The starting design is a 63-residue minibinder with two helices, set against a DUF6292 family protein from Actinokineospora. Helix 2 supplies most of the interface, lying across the target's strands and neighboring loops, while helix 1 reaches several acidic side chains.

Target sequence: MVRRRGPARRSGAGPLTAARRVVVSSDVNARGEPVRLVAALETYVHQVAVLIGVPVEAVAHEVTDTATAYVGLAERLPDLPAGDLMLVWDERLGWYIGVEPHGSVISYLGGHVVPTPAEVARFVADVIAGHHLSEAGTVTPLPDRQALAARMVAVSS

Starting binder: MSEEEREEVIERYERHKKKFEELIEKIIEAAEEGDERELRSLLRAARRMGEIIEKLLRKLAEQ

Computed backbone of the complex, before any changes:
């Protein structure tokens, strides 16, 4: 097997001292750093993947001008047998399931932009079972990315 | 693109490249075990990760 197996204690082996500490100039109190969206999103989407029975390696995420995450679903819909399903989180749209290759959205979860992982897992199960292919319109966005990250941490316990 | 932006793109590329290598190892394991459902999930992710990596490389090439 391989010595590079496992996350190799990546950031866990990071600076235990203040070296490499990058203090984000947000309104962080003296004890804390701002909750970074990229790390919070990873943890949150990994918990979703675990609940739906998808390996965490089948998750991709990116925080750039837009924050998104992707979970590779194994299932297909009986009436769309040639279409691969994709589970996507988008910071403006929330969770949705779409069909590749053209990316048409089959269903939006709706409601909170960052629901609990269990709510997302139920959404996936419902769509795969053929229940409620709906377009629920837009979610109410949170005020900023710090609020998104804090919510992700809160629901990922 | 600025020097700072270029370094960020390189850092993101290296991070995704490392995750892609781990993903490939997992795909091989799933194939060896005959776990078709897991393999399907992983292959979908490989397509997406490849798209991410390609975009990062294109940004670097535009300089």

All structures and outcomes here are computed predictions, and none is confirmed by experiment. Target residues are marked as such; all others belong to the binder. Each variant is built on and compared with the baseline, the best design so far.

Problem: What does Arg44Glu do in helix 2?

Solution: It ranks far worse. Arg44 packs against target Tyr70 and Gly72 and forms a salt bridge with target Asp84, whereas the variant cannot be placed reliably. A negative charge beside that aspartate probably turns attraction into repulsion.

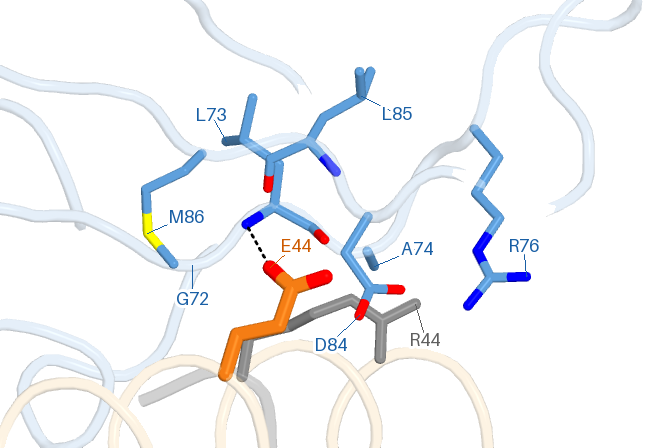
Arg44Glu, with the old side chain gray, the new one orange, and target residues including Arg76 and Asp84 blue. Here and below, any dashes link polar atoms that lie close in one sampled model; only those that persist from model to model count as bonds in the text.

Problem: How do Lys19Asn and Leu23His in helix 1 fare with Arg44Ser and Ile52Arg in helix 2?

Solution: They are predicted to destabilize the complex greatly, leaving no dependable pose. Removing the salt bridges from Lys19 to target Glu42 and Arg44 to target Asp84 may contribute, but no swap is isolated.

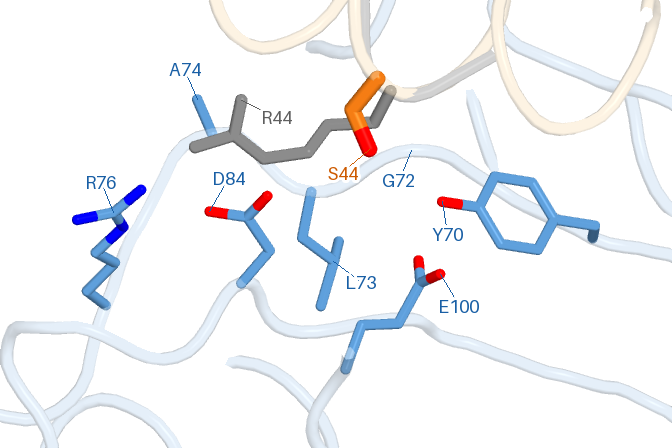
Arg44Ser, laid onto the earlier pose, near target Tyr70, Asp84 and Glu100.

Problem: What follows from His16Asn in helix 1?

Solution: The ranking is about the same, so the baseline stays. His16 hydrogen-bonds to target Glu62 and the backbone of target His61, which the shorter asparagine hardly reaches. New contacts, including a salt bridge from Arg44 to target Glu100, may compensate.

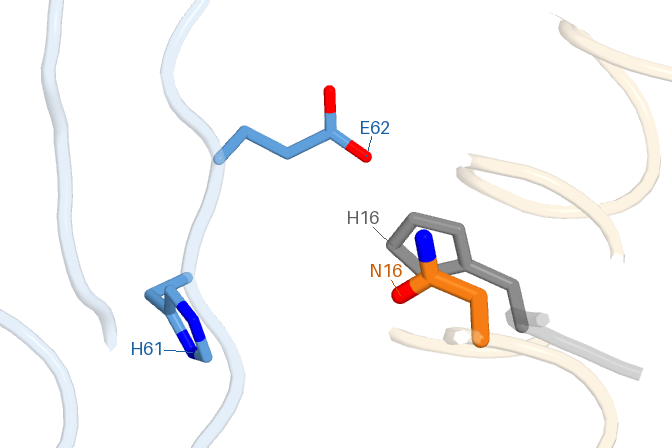
His16Asn beside target His61 and Glu62.

Problem: How does Glu38Leu, early in helix 2, compare?

Solution: The modelled interface deteriorates. Both side chains rest on target Pro55, but the binder shifts, separating Leu42 from that proline and breaking Arg12's salt bridge to target Glu62. These losses may outweigh the contacts gained elsewhere.

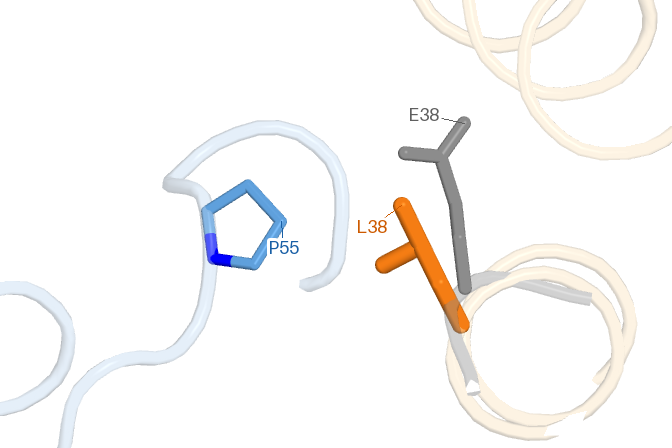
Glu38Leu beside target Pro55.

Problem: What happens with Arg48Leu in helix 2?

Solution: It is predicted to impair binding severely. Arg48 lies against target Tyr70, and with leucine no reliable arrangement emerges. A long, positive side chain may suit this spot because target Glu100 is nearby.

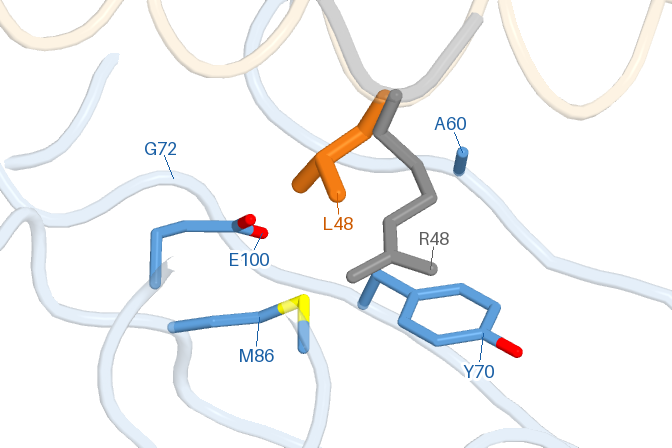
Arg48Leu near target Tyr70, Met86 and Glu100.

Problem: What is the effect of Ala45Gly, midway along helix 2?

Solution: The variant ranks better and becomes the baseline. Alanine presses on target Ala58, while glycine only grazes target Ala58 and Gly72. Glycine usually costs helix stability, but losing the methyl group may let this helix settle closer.

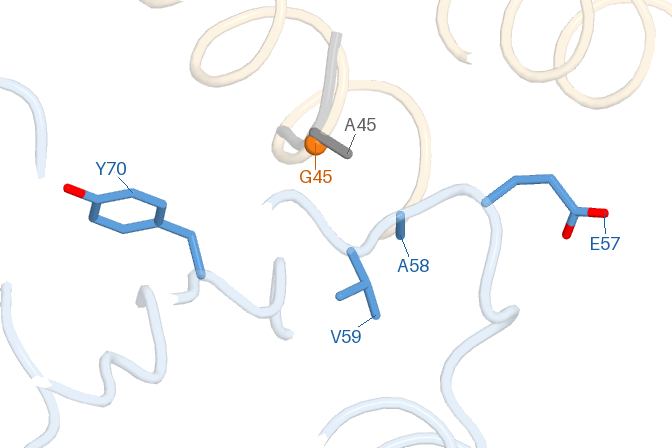
Ala45Gly near target Ala58 and Tyr70.

Problem: What if helix 2 takes Leu42Ser, Arg44Trp, Arg47Lys and Ile52Thr?

Solution: The modelled interface deteriorates sharply, and the binder sits differently. Ser42 gives up leucine's packing on target Pro55, Glu57 and Ala58, while positions 44 and 47 lose their salt bridges to target Asp84. Either kind of loss could matter.

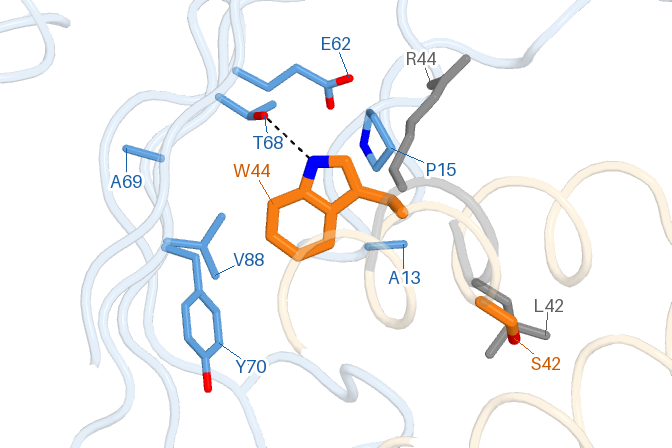
Arg44Trp and Leu42Ser, with the old binder laid onto the new pose, near target Thr68, Tyr70 and Val88.

Problem: Where does Glu38Met in helix 2 leave the design?

Solution: It ranks about level and is not kept. Methionine lies on target Pro55 as glutamate does, suggesting that the charge here is dispensable.

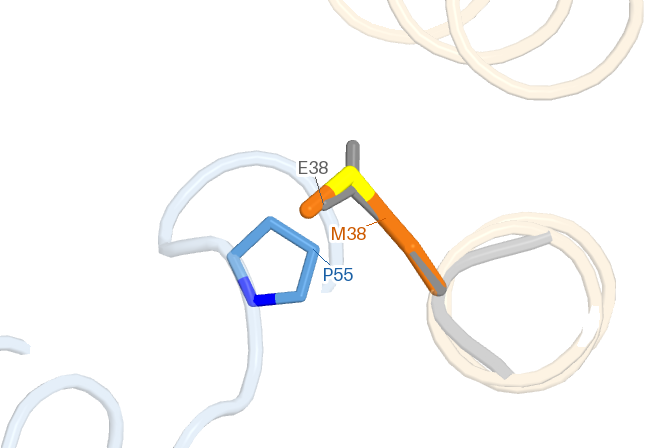
Glu38Met beside target Pro55, with the old binder laid onto the new pose.

Problem: How do Arg15Glu and Lys26Gln in helix 1 combine with Arg40Tyr and Arg48Leu in helix 2?

Solution: The result ranks far worse. Leu48 still meets target Tyr70 but lacks the salt bridge that Arg48 makes to target Glu100 in this baseline. Tyr40 exchanges a hydrogen bond to the backbone of target Ala74 for one to target Asp84. Every swap removes positive charge, plausibly a shared cost on this acidic surface.

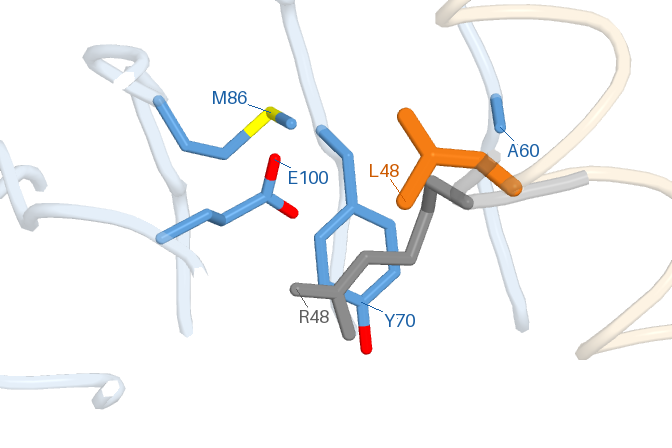
Arg48Leu among target Ala60, Tyr70, Met86 and Glu100.

Problem: What does Lys19Arg do in helix 1?

Solution: Predicted binding is essentially unchanged, and lysine stays. A salt bridge with target Glu42 gives way to hydrogen bonds with the backbone of target Val56 and Val59, apparently an even trade.

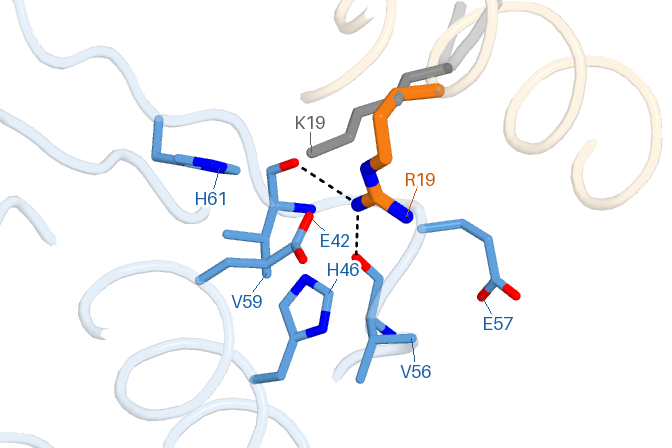
Lys19Arg near target Glu42, Val56 and Val59.

Problem: How does Arg48Gln fare in helix 2?

Solution: It is predicted to destabilize the complex. In a different pose, glutamine touches target Ala60 and hydrogen-bonds to target Thr68, replacing arginine's contacts with target Tyr70 and Glu100. Polarity alone seems not to replace the charge.

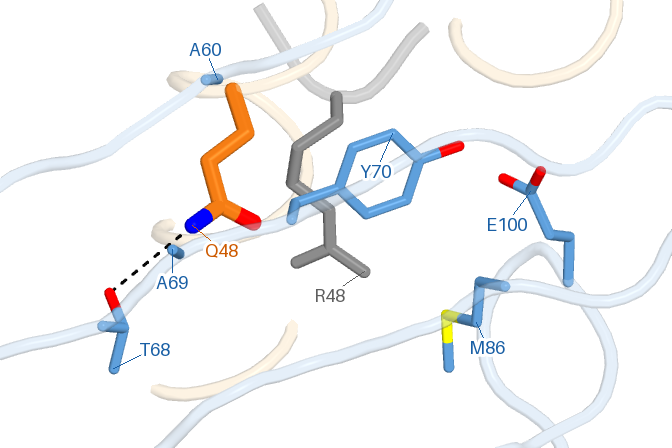
Arg48Gln near target Ala60, Thr68 and Tyr70.

Problem: What comes of Leu56Asn, late in helix 2?

Solution: The modelled interface improves, making this the baseline. Leucine only brushes target Glu62, and asparagine has no lasting target contact. Elsewhere, Arg40 gains a salt bridge to target Asp84 and Arg12 loses one to target Glu62. The contacts do not clearly explain the gain.

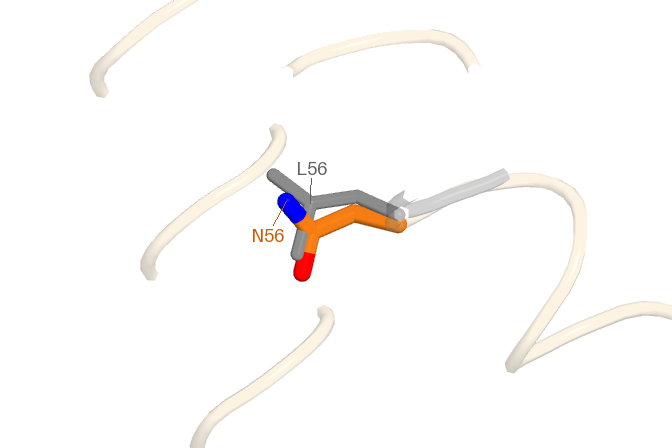
Leu56Asn, with the old binder laid onto the new pose and no target residue close enough to draw.

Problem: What about Glu7Gln and His16Asn in helix 1, with Gly45Ile and Met49Trp in helix 2?

Solution: This variant ranks worse. Gln7 stays clear of the target, Asn16 loses the hydrogen bond to target His61, and Trp49 keeps methionine's contact with target Ala60. Ile45 packs broadly, reaching target Ala58, Tyr70 and Met86. Its bulk may hold the helix away, though the swap is not tested alone.

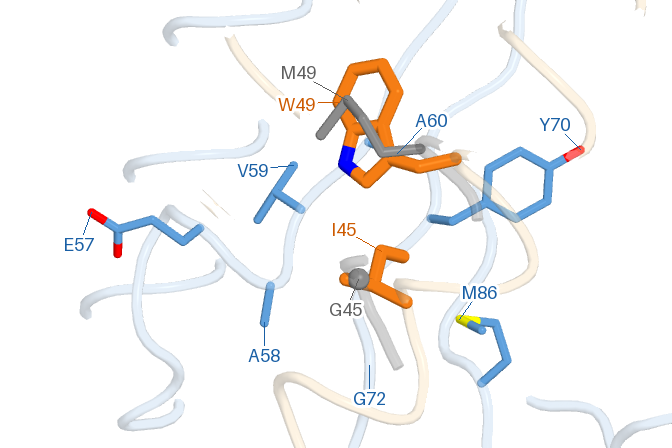
Gly45Ile and Met49Trp near target Ala58, Ala60 and Tyr70.

Problem: How does the design respond to Lys19Pro and Lys26Arg in helix 1, plus Arg44Phe and Ile52Met in helix 2?

Solution: The set is predicted to impair binding. The binder shifts, Arg26 adds a salt bridge to target Glu57, and Met52 packs more widely. However, Phe44 cannot keep arginine's salt bridges to target Asp84 and Glu100, while Pro19 loses the one to target Glu42 and may distort its helix.

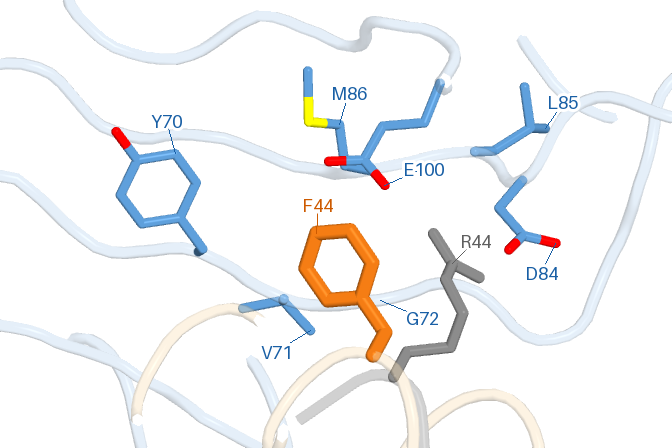
Arg44Phe near target Tyr70, Asp84 and Glu100.

Problem: What results from Glu4Ser and Arg6Glu in helix 1, with Ser41Arg and Ile52Ser in helix 2?

Solution: The design ranks far worse. Positions 4 and 6 lie off the interface, and Ser52 trades packing on target Glu62 for a hydrogen bond to target His61. Ser41 hydrogen-bonds to the backbone of target Gly72; the much larger arginine loses that bond and may force the accompanying shift in pose.

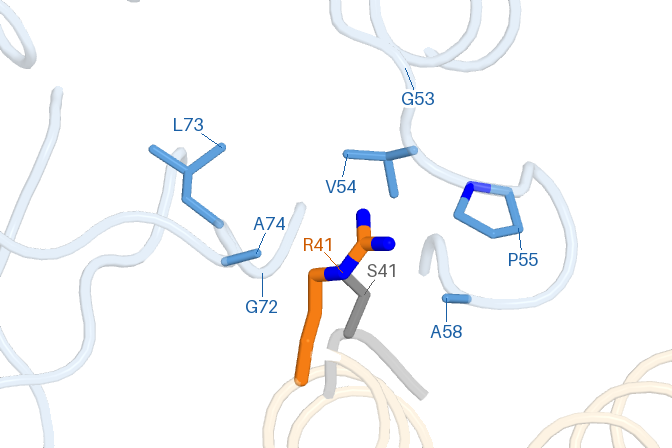
Ser41Arg near target Val54, Gly72, Leu73 and Ala74.

Problem: What do Glu22Gln and Leu23Phe in helix 1 do alongside Arg37Asn and Arg48Leu in helix 2?

Solution: The ranking hardly moves, and the baseline stands. Position 23 leaves target Glu57, and position 37 loses its contacts, including a salt bridge to target Glu75. Gln22 now meets target Pro101, and Leu48 target Ala60 and His61. The binder docks differently, which may explain why Leu48 is tolerated here.

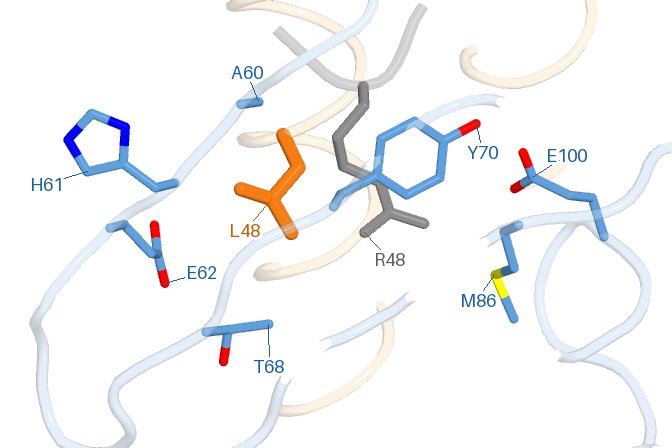
Arg48Leu near target Ala60, His61 and Tyr70.

Problem: How do His16Asn and Glu33Ser in helix 1 fare with Glu38Ala and Arg48Lys in helix 2?

Solution: They are predicted to improve binding, and all are kept. Asn16 loses the hydrogen bond to target His61, Ser33 makes no stable contact, Ala38 stays on target Pro55, and Lys48 stays on target Ala60 and Tyr70. Shedding two negative charges may suit the acidic target, but the contacts give no clear explanation and no single swap can be credited.

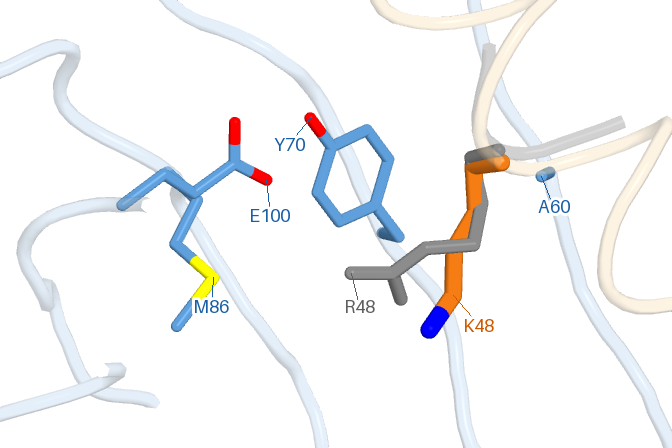
Arg48Lys near target Ala60, Tyr70 and Glu100.

This last variant is the overall best and ranks far better than the start. It carries His16Asn, Glu33Ser, Glu38Ala, Ala45Gly, Arg48Lys and Leu56Asn.

Final binder: MSEEEREEVIERYERNKKKFEELIEKIIEAAESGDERALRSLLRGARKMGEIIEKNLRKLAEQ

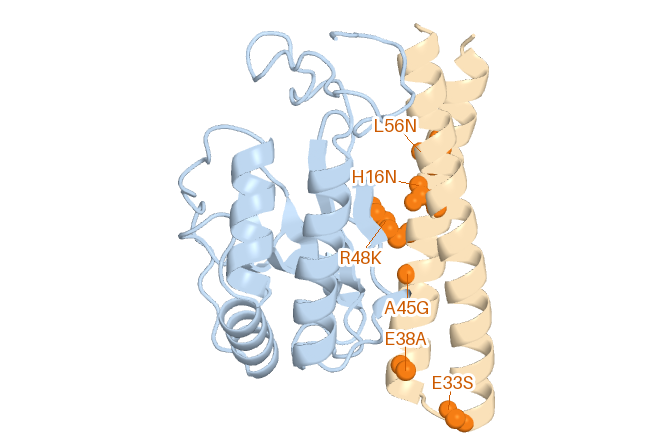
The final complex, with the target pale blue, the binder pale orange, and side chains that differ from the start as orange spheres.

The predictions favor a binder that meets this target's acidic residues with positive side chains. In the final, confidently modelled interface, Arg44 and Arg47 pair with target Glu100, Arg37 with target Glu75, Lys19 with target Glu42, and Arg12 and Arg15 with target Glu33. The clearest preferences are for arginine at 44 and arginine or lysine at 48, over target Tyr70; either also serves at 19.

Between these charges, the predictions favor a close fit, with glycine at 45 and, on weaker evidence from combined swaps, serine at 41 and leucine at 42. Asparagine is preferred to leucine at 56, while position 38 accepts several side chains, though leucine ranks worse there. The changes to avoid are removing the positive charge at 44 or 48 and, probably, adding bulk at 41 or 45.